Side-chain edits in an antibody Fv directed at an Omegavirus helix-turn-helix protein

The target was the helix-turn-helix DNA binding domain protein from Omegavirus: MFDSYSDADLIRLATDAPYDTEIRAELWDRADMDVAYGRGCELGTELERRGIRKPLPAIMSARVNGTAVDRYRRRWER

The starting Fv, with its heavy (HC) and light (LC) chains each numbered sequentially, was: VH: EVQLEESGPELVKPGASVKISCKASGYSFTSYPINWLRQKPGQGLEWIGWVYGDNTGYNEKFKDKATLTADTSSSIVYMHLSSLTSDDNAVYFCTRPNYSGKRSYWGEGTLLTVSS VL: DILMTQTPLSLPVSLGDQASISCRSSQSLLNINGKTYLEWYLQKPGQSPTLLIYKVSNRASGVPDRFSGSGSGTDFTLKISRVEAEDLGVYYCFQIHEGNATFGAGTKLEVK

Predicted starting complex, target first:
């Protein structure tokens, strides 16, 4: 899904599908890479400024079923 | 799917140089670092350095031995090793980290043999 | 450079035992964002290492819950609650901190 997407594209997708944990997990993975490898906190700071939250644990996220989140997600997963 | 494809094994003479490649596919190449590691026979893992977009970082031990470059248009990372001796006999790995809960990704390794 | 001291270097166990492996860094690995990028790997003979734990305590996909990681600052621990035959091999800790990375020397987990 997110394999070839730029940071900008993923931020746009996360804004359009706020409950999708996979997009947010990818963005925060990239923010972690920046900090670990000394590129700074700019991506993580931007994600926080936009309200793009680090995803909940997978068990907690799986409690959401049959919701508008699922419809949004399917729309953007083409 | 994320894949790291290393160049094949190398057999070289002492004093020579070699260039090992790692072609990355299946992800946004500049959004993740590529690490280079080595493992001598029967020994542990040693970190050599990383390439991350246009930037590199090195283990001080290897800064005079290894030079890391990347061709971002083709998604290939190169490691140039110079002044080779039998102390450089090892398998060399490229790896990509992952903090999203998926496994980390490893090349199959490139065996380097410096004949004595 | 940041040194990583891994102990023990050899850990003989009986299958079913609990195992505990320690890594200590020469300086704090805590970043300004409150996170620590400390990983544990298992390498079986003839294979590439596989990721077990990332960011101190998070299990990688497919890793059994008998593996747990803990620690902070300079002291980190990997525990295996009940060792199975497939767990035998060499364990490495790995840190990356502000562009500096280091492997521990490794711990060979083997049957008594």
């Amino acid at each position: 899904m997110f394999d070839s997407y730029s940071d900008a594209d993923l931020i746009r997708l996360a804004t359009d599908a706020p409950y999708d944990t996979e997009i947010r997990a990818e963005l925060w993975d990239r923010a972690d890479m920046d900090v670990a490898y000394g590129r700074g906190c700019e991506l993580g700071t931007e994600l926080e400024r936009r309200g793009i939250r680090k995803p909940l644990p997978a068990i907690m996220s799986a409690r959401v079923n049959g919701t508008a989140v699922d419809r949004y997600r399917r729309r953007w997963e083409r | 799917e994320v894949q790291l494809e290393e160049s094949g094994p190398e057999l070289v003479k002492p004093g020579a140089s070699v260039k090992i490649s790692c072609k990355a596919s299946g992800y946004s190449f500049t959004s993740y670092p590529i690490n280079w590691l080595r493992q001598k026979p029967g020994q542990g893992l040693e970190w050599i350095g990383w390439v991350y977009g246009d930037n590199t970082g090195y283990n001080e031990k290897f800064k005079d031995k290894a030079t890391l470059t990347a061709d971002t248009s083709s998604s290939i990372v190169y490691m140039h090793l110079s002044s080779l001796t039998s102390d450089d006999n090892a398998v060399y790995f490229c790896t990509r980290p992952n903090y999203s809960g998926k496994r980390s990704y490893w090349g199959e390794g490139t065996l380097l043999t410096v004949s004595s | 450079d940041i040194l990583m001291t891994q102990t023990p270097l050899s850990l003989p166990v009986s299958l079913g035992d609990q195992a505990s492996i320690s890594c200590r860094s020469s300086q704090s690995l805590l970043n300004i964002n409150g996170k620590t990028y400390l990983e544990w790997y298992l390498q079986k003979p003839g294979q590439s290492p596989t990721l077990l734990i990332y960011k101190v305590s998070n299990r990688a996909s497919g890793v059994p819950d008998r593996f747990s990681g803990s620690g902070s600052g300079t002291d980190f621990t990997l525990k295996i609650s009940r060792v199975e035959a497939e767990d035998l091999g060499v364990y490495y800790c790995f840190q990356i901190h502000e562009g500096n990375a280091t492997f521990g020397a490794g711990t060979k987990l083997e049957v008594k």

All structures and binding outcomes described here were predicted by computation, and none was measured.

In the first round, HC p.Tyr52Pro was predicted to yield a binder equivalent to the starting design, which remained the parent sequence. The CDR-H2 tyrosine had rested against target Met33, Tyr37 and Arg39 and hydrogen-bonded to Asp34 and Arg39. Proline made only a backbone hydrogen bond to target Arg39. New contacts from HC Ser31, Pro33 and Trp50 may have compensated for the missing ring.

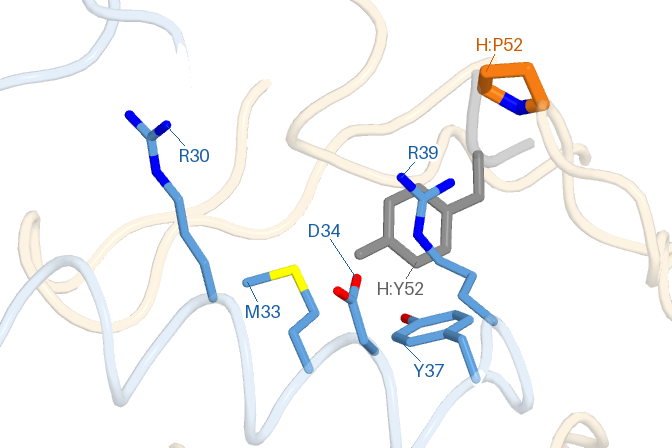
HC p.Tyr52Pro, with the old side chain in gray, the new one in orange, and target residues including Met33, Asp34, Tyr37 and Arg39 in blue. Dashes in these pictures mark polar contacts in a single prediction; the text goes by what most predictions agree on, which may be fewer bonds.

Predicted binding after HC p.Ser28Pro + LC p.Ile96Leu was worse than that of the parent sequence. In CDR-H1, HC Ser28 had shared a main-chain hydrogen bond with target Asp3, whereas proline, which has no amide hydrogen, merely lay against it. The CDR-L3 leucine met target Ala36 and Tyr37 as isoleucine had. Proline thus seemed the likelier cause, although neither edit was tested alone.

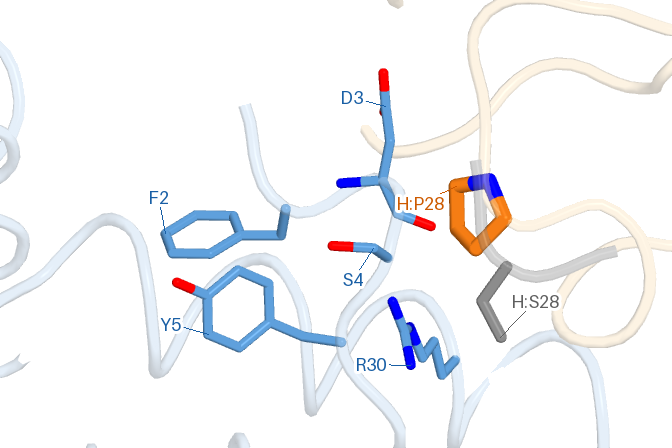
HC p.Ser28Pro beside target Phe2, Asp3, Ser4 and Tyr5.

The HC p.Trp50Glu + p.Ser100Asn variant was expected to bind far less strongly. HC Trp50 in CDR-H2 had packed against target Tyr37, while HC Ser100 in CDR-H3 only grazed target Asp29. The variant could not be placed reliably on the target, so its contacts were unknown. Replacing a large aromatic surface with a carboxylate was a plausible, unproven cause.

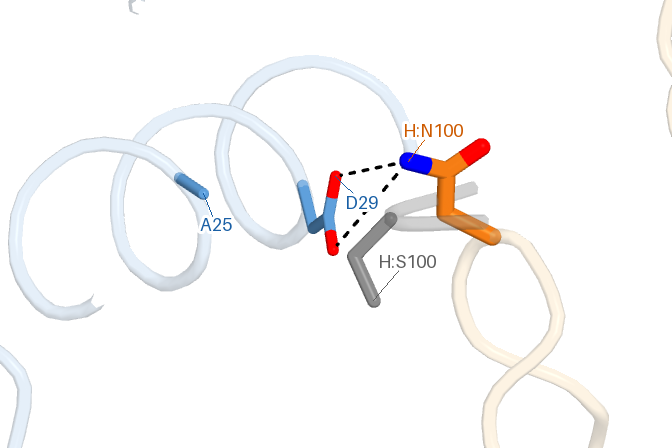
HC p.Ser100Asn with target Ala25 and Asp29.

HC p.Tyr52Trp + p.Asn55Gln, applied to CDR-H2, yielded a tighter predicted binder and became the parent sequence. Tryptophan gave up the tyrosine's hydrogen bonds but spread over target Asp34 as well as Met33, Tyr37 and Arg39. Glutamine, one methylene longer than an asparagine that had made no stable contact, reached target Arg39 and hydrogen-bonded to it. Either the broader ring or the longer reach could have helped.

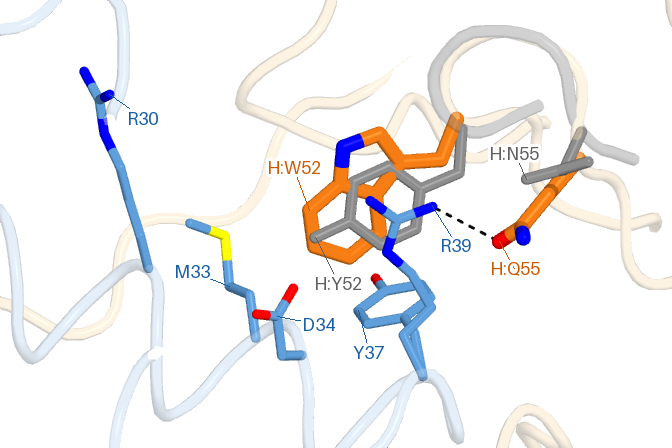
HC p.Tyr52Trp + p.Asn55Gln with target Met33, Asp34, Tyr37 and Arg39.

Modelled binding after HC p.Ser100Lys was on par with that of the parent sequence, and the edit was not kept. This CDR-H3 residue still touched target Asp29 but exchanged a backbone hydrogen bond to it for a salt bridge with target Glu26. HC Tyr99 also lost contact with target Asp32, so gains and losses apparently cancelled.

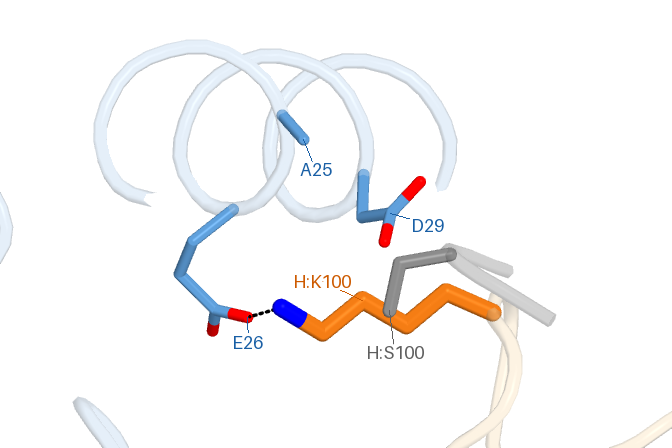
HC p.Ser100Lys near target Ala25, Glu26 and Asp29.

The HC p.Ser31Arg variant was predicted to bind more strongly and was carried forward. The CDR-H1 serine had hydrogen-bonded to target Arg30. Arginine bonded to that residue's backbone and extended to form salt bridges with target Asp7 and Asp34. Pairing with both carboxylates presumably outweighed the nearby positive charges of target Arg30 and Arg39, along with the loss of the main-chain bond between HC Ser28 and target Asp3.

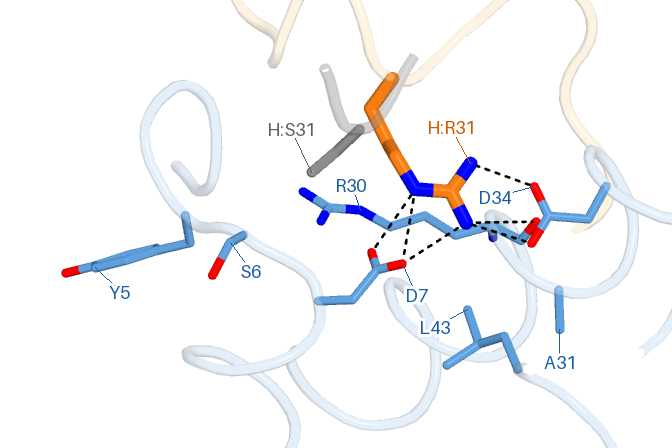
HC p.Ser31Arg among target Asp7, Arg30 and Asp34.

HC p.Asn35Tyr + LC p.Arg59Ala was computed to yield a looser binder than the new parent sequence. HC Asn35 in CDR-H1 had hydrogen-bonded to target Tyr37, which the bulkier tyrosine scarcely contacted, and HC Pro97 came away from target Met33. LC position 59, in CDR-L2, had no lasting contact in either form. This suggested that a small polar partner suited target Tyr37 at this spot.

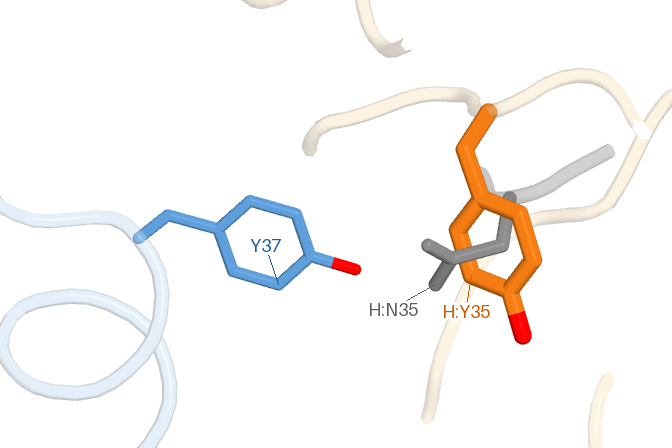
HC p.Asn35Tyr next to target Tyr37.

Predicted binding after HC p.Tyr32Asn + LC p.Tyr37Val was worse than that of the parent sequence, and the Fv shifted on the target. HC Tyr32 in CDR-H1 had hydrogen-bonded to target Glu26 and Asp29 and lain against Asp29, Arg30 and Met33, whereas asparagine held none of them. In CDR-L1, valine still touched target Ala36 but lost Val35 and the hydrogen bond to Asp32. Each edit removed a ring and a hydroxyl, and either could have been costly.

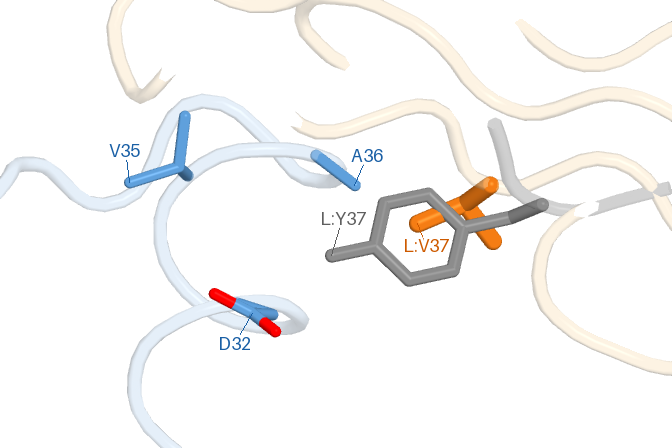
LC p.Tyr37Val facing target Asp32, Val35 and Ala36.

The HC p.Gln55Leu variant was expected to bind about as strongly as the parent sequence, which was retained. Leucine replaced the glutamine's hydrogen bond to target Arg39 with packing, and the backbone bond from HC Trp52 to that arginine disappeared. Arginine offers both a polar tip and an aliphatic stem, which may explain why either kind of neighbour served.

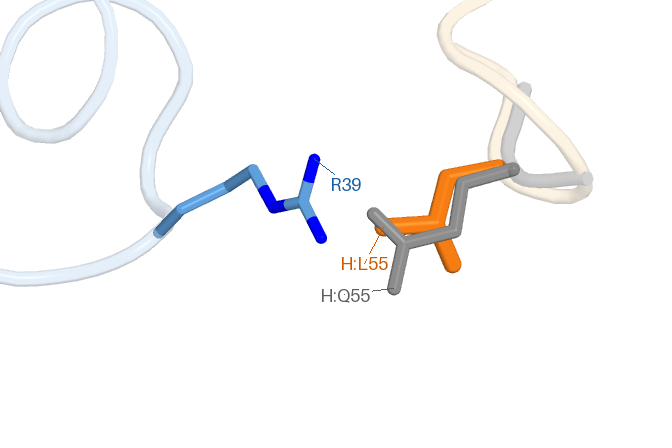
HC p.Gln55Leu alongside target Arg39.

HC p.Gly26Arg + LC p.Asn58Ala yielded a binder modelled as equivalent to the parent sequence and was not adopted. Like glycine, the CDR-H1 arginine only brushed target Asp3, and the CDR-L2 position stayed out of steady contact. HC Tyr32 and Asn98 gained hydrogen bonds to target Arg30 and Asp29, respectively, without evident benefit. Placing a positive charge near an aspartate had not sufficed to form a salt bridge.

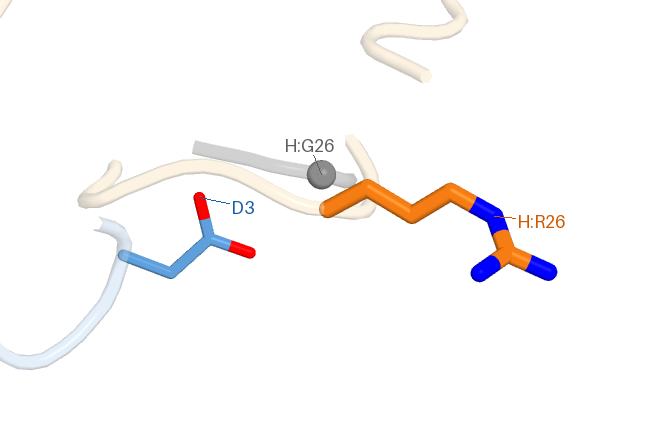
HC p.Gly26Arg near target Asp3.

Computed binding after HC p.Arg31Gly + p.Tyr32Ile was worse than that of the parent sequence. Glycine surrendered the salt bridges to target Asp7 and Asp34. Isoleucine kept a nonpolar contact with target Met33 but had no hydroxyl to offer Glu26 or Asp29. CDR-H1 regained its main-chain bond to target Asp3, which apparently could not make up for these polar losses.

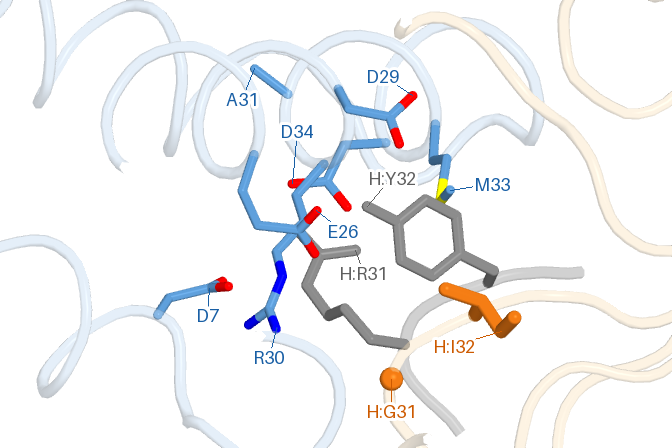
HC p.Arg31Gly + p.Tyr32Ile with target Asp7, Glu26, Asp29, Arg30, Met33 and Asp34.

The HC p.Ser104Met + LC p.Lys35Asn variant was predicted to bind more strongly and became the parent sequence. LC Lys35 in CDR-L1 had formed a salt bridge with target Asp32 but sat near target Lys54. Neutral asparagine hydrogen-bonded to the same aspartate without that like-charge pairing, and LC Lys55 was no longer close to target Lys54 either. Reduced repulsion was a reasonable explanation, though CDR-H1 also gained backbone bonds to target Asp3 and Ser4. HC position 104, in CDR-H3, made no stable contact before or after, but an indirect contribution could not be excluded.

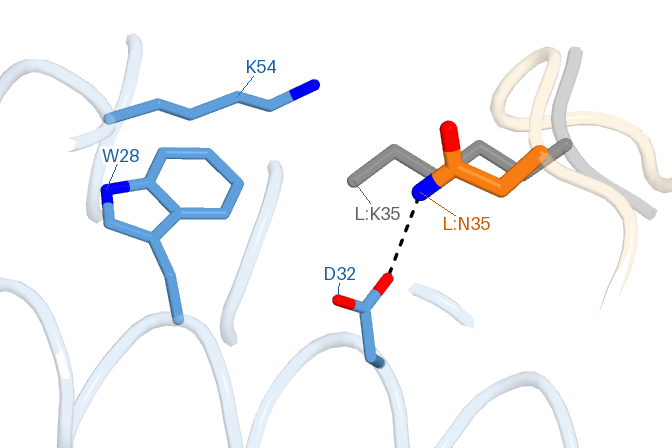
LC p.Lys35Asn with target Trp28, Asp32 and Lys54.

HC p.Tyr32Asn + LC p.Ala60Gly, applied to this binder, yielded a looser predicted binder. Here HC Tyr32 had touched target Asp3, Arg30 and Met33 and hydrogen-bonded to Glu26 and Arg30. Asparagine reached only target Met33, and neighbouring CDR-H1 contacts with target Asp3 and Ser4 were lost. Since the CDR-L2 position engaged the target in neither form, the missing tyrosine was the more probable cause.

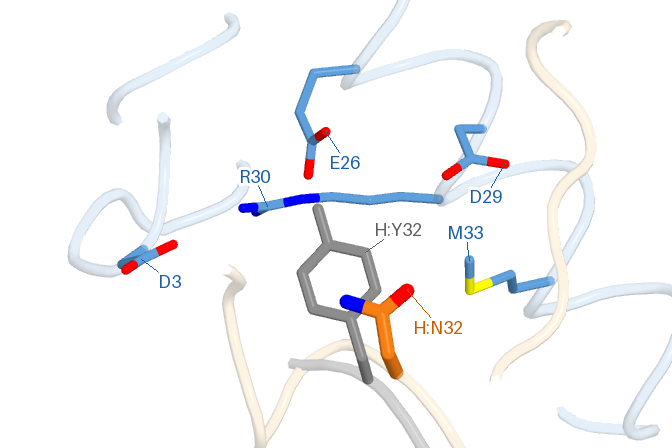
HC p.Tyr32Asn amid target Asp3, Glu26, Arg30 and Met33.

Modelled binding after HC p.Ser28Pro + LC p.Glu98Ile was worse than that of the parent sequence. The CDR-L3 main-chain bond to target Ala36 survived the change of side chain. Proline again removed the main-chain bond to target Asp3, while HC Gly26 and Tyr27 let go of target Ser4 and Asp3, respectively. The recurrence strengthened the case against proline here without isolating it.

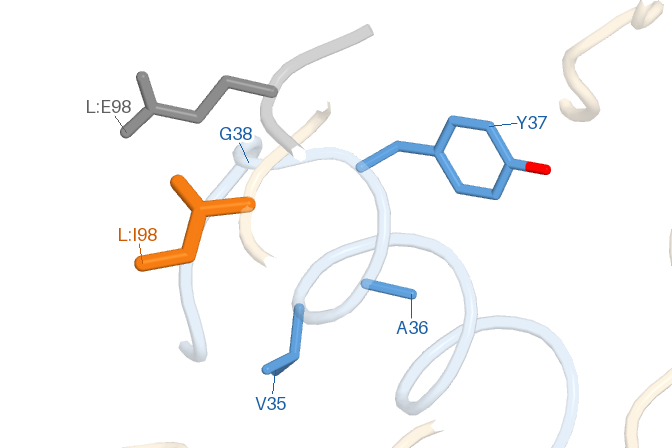
LC p.Glu98Ile beside target Val35, Ala36, Tyr37 and Gly38.

The LC p.Asn35Trp + p.Gly99Arg variant was expected to bind less strongly. Tryptophan lost the hydrogen bond to target Asp32 and only skimmed the surface, while LC Lys55 again lay near target Lys54. The CDR-L3 arginine kept the main-chain bond to target Ala36 and added contacts with Tyr37 and Gly38, but HC Asn98 and Tyr99 each lost an interaction. Added bulk at either site may have disturbed the fit.

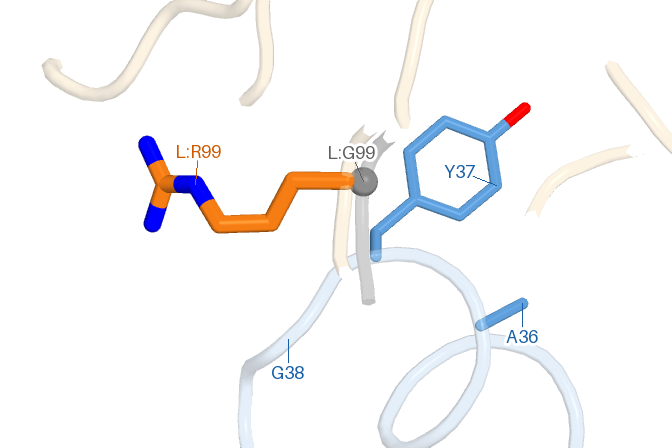
LC p.Gly99Arg with target Ala36, Tyr37 and Gly38.

HC p.Arg31Ser + p.Trp52Tyr, which restored the starting residues at both positions, was predicted to yield a far looser binder. Serine hydrogen-bonded to target Arg30 but could not replace the salt bridges to Asp7 and Asp34. Tyrosine preserved most of the tryptophan's contacts, exchanging packing against target Asp34 for a hydrogen bond. Given its earlier effect alone, the arginine probably accounted for part of the decline, while the tryptophan's share remained unresolved.

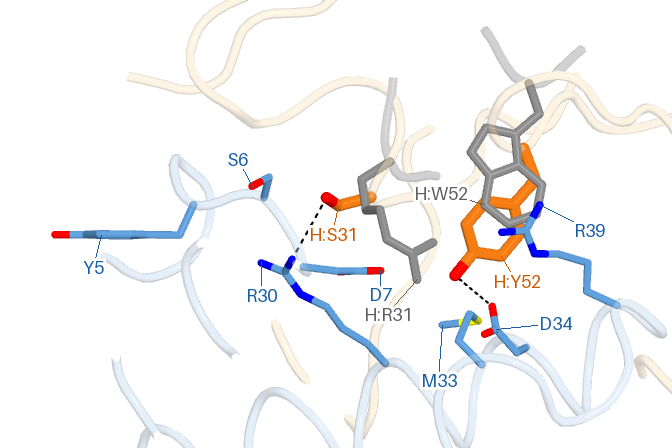
HC p.Arg31Ser + p.Trp52Tyr with target Asp7, Arg30, Met33, Asp34 and Arg39.

Computed binding after LC p.Tyr54Thr + p.Ser61Gly was on par with that of the parent sequence, which stayed in place. The framework tyrosine had made only glancing contact with target Pro57 and Ala58, and threonine made none that persisted. LC position 61 in CDR-L2 was disengaged in both forms, so this edge of the interface appeared to contribute little.

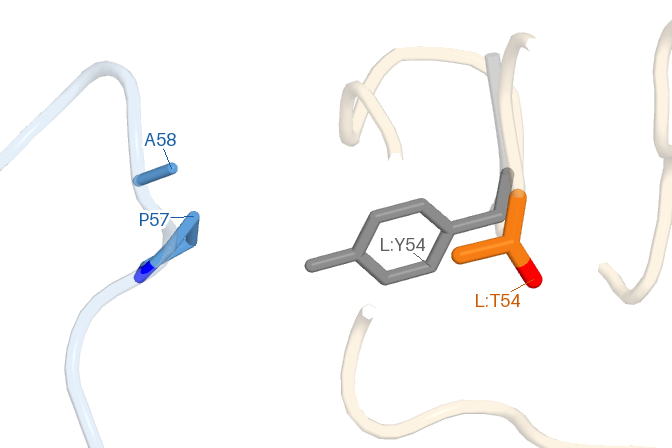
LC p.Tyr54Thr near target Pro57 and Ala58.

The HC p.Pro33Ser variant was predicted to bind less strongly. The CDR-H1 proline had nestled against target Met33 and Tyr37. Serine still touched the tyrosine and added a hydrogen bond to it, but lost the methionine, and the loop's backbone bonds to target Asp3 and Ser4 disappeared. Proline probably supplied both a nonpolar surface and a constraint on loop shape.

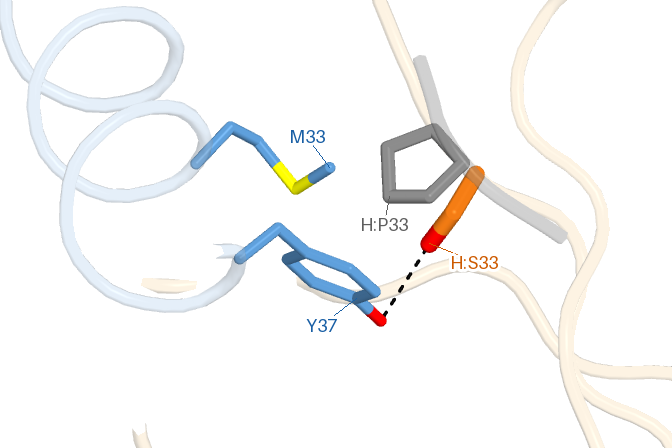
HC p.Pro33Ser with target Met33 and Tyr37.

The best design overall came from the twelfth round and carried HC p.Ser31Arg + p.Tyr52Trp + p.Asn55Gln + p.Ser104Met + LC p.Lys35Asn. It was predicted to bind far better than the starting Fv, with a confidently modelled interface. Its sequence was: VH: EVQLEESGPELVKPGASVKISCKASGYSFTRYPINWLRQKPGQGLEWIGWVWGDQTGYNEKFKDKATLTADTSSSIVYMHLSSLTSDDNAVYFCTRPNYSGKRMYWGEGTLLTVSS VL: DILMTQTPLSLPVSLGDQASISCRSSQSLLNINGNTYLEWYLQKPGQSPTLLIYKVSNRASGVPDRFSGSGSGTDFTLKISRVEAEDLGVYYCFQIHEGNATFGAGTKLEVK

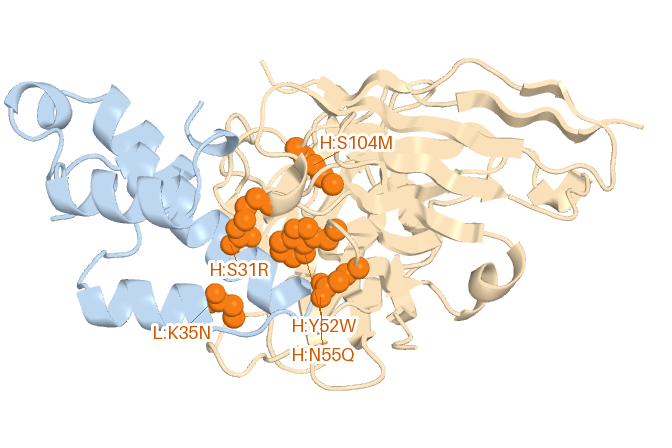
The whole final complex, with the target in pale blue, the binder in pale orange and side chains that differ from the start as orange spheres.

Taken together, the predictions favored a binder that surrounded target Met33 and Tyr37 with rings and met the adjacent acidic residues with polar or positive groups. The central packing came from HC Pro33, Trp50, Trp52, Pro97 and Tyr99, with the small HC Asn35 bonding to target Tyr37. The clearest single gain was HC Arg31, long and positive enough to bridge target Asp7 and Asp34, and the preferred designs kept an aromatic ring with a hydroxyl at HC position 32. Target Asp32 was held by LC Tyr37, Lys55 and Asn35, where a neutral amide seemed preferable because of nearby target Lys54. HC Trp52 and Gln55 were favored as a pair, although proline had matched tyrosine at the former position and leucine matched glutamine at the latter.

The predictions disfavored serine at HC position 33. On the weaker evidence of paired edits, they also argued against proline at HC position 28, short side chains at HC position 31, removal of HC Tyr32, HC Trp50 or LC Tyr37, and bulky residues at position 35 of either chain or at LC position 99. Extra positive charge at HC positions 26 and 100 brought no predicted advantage.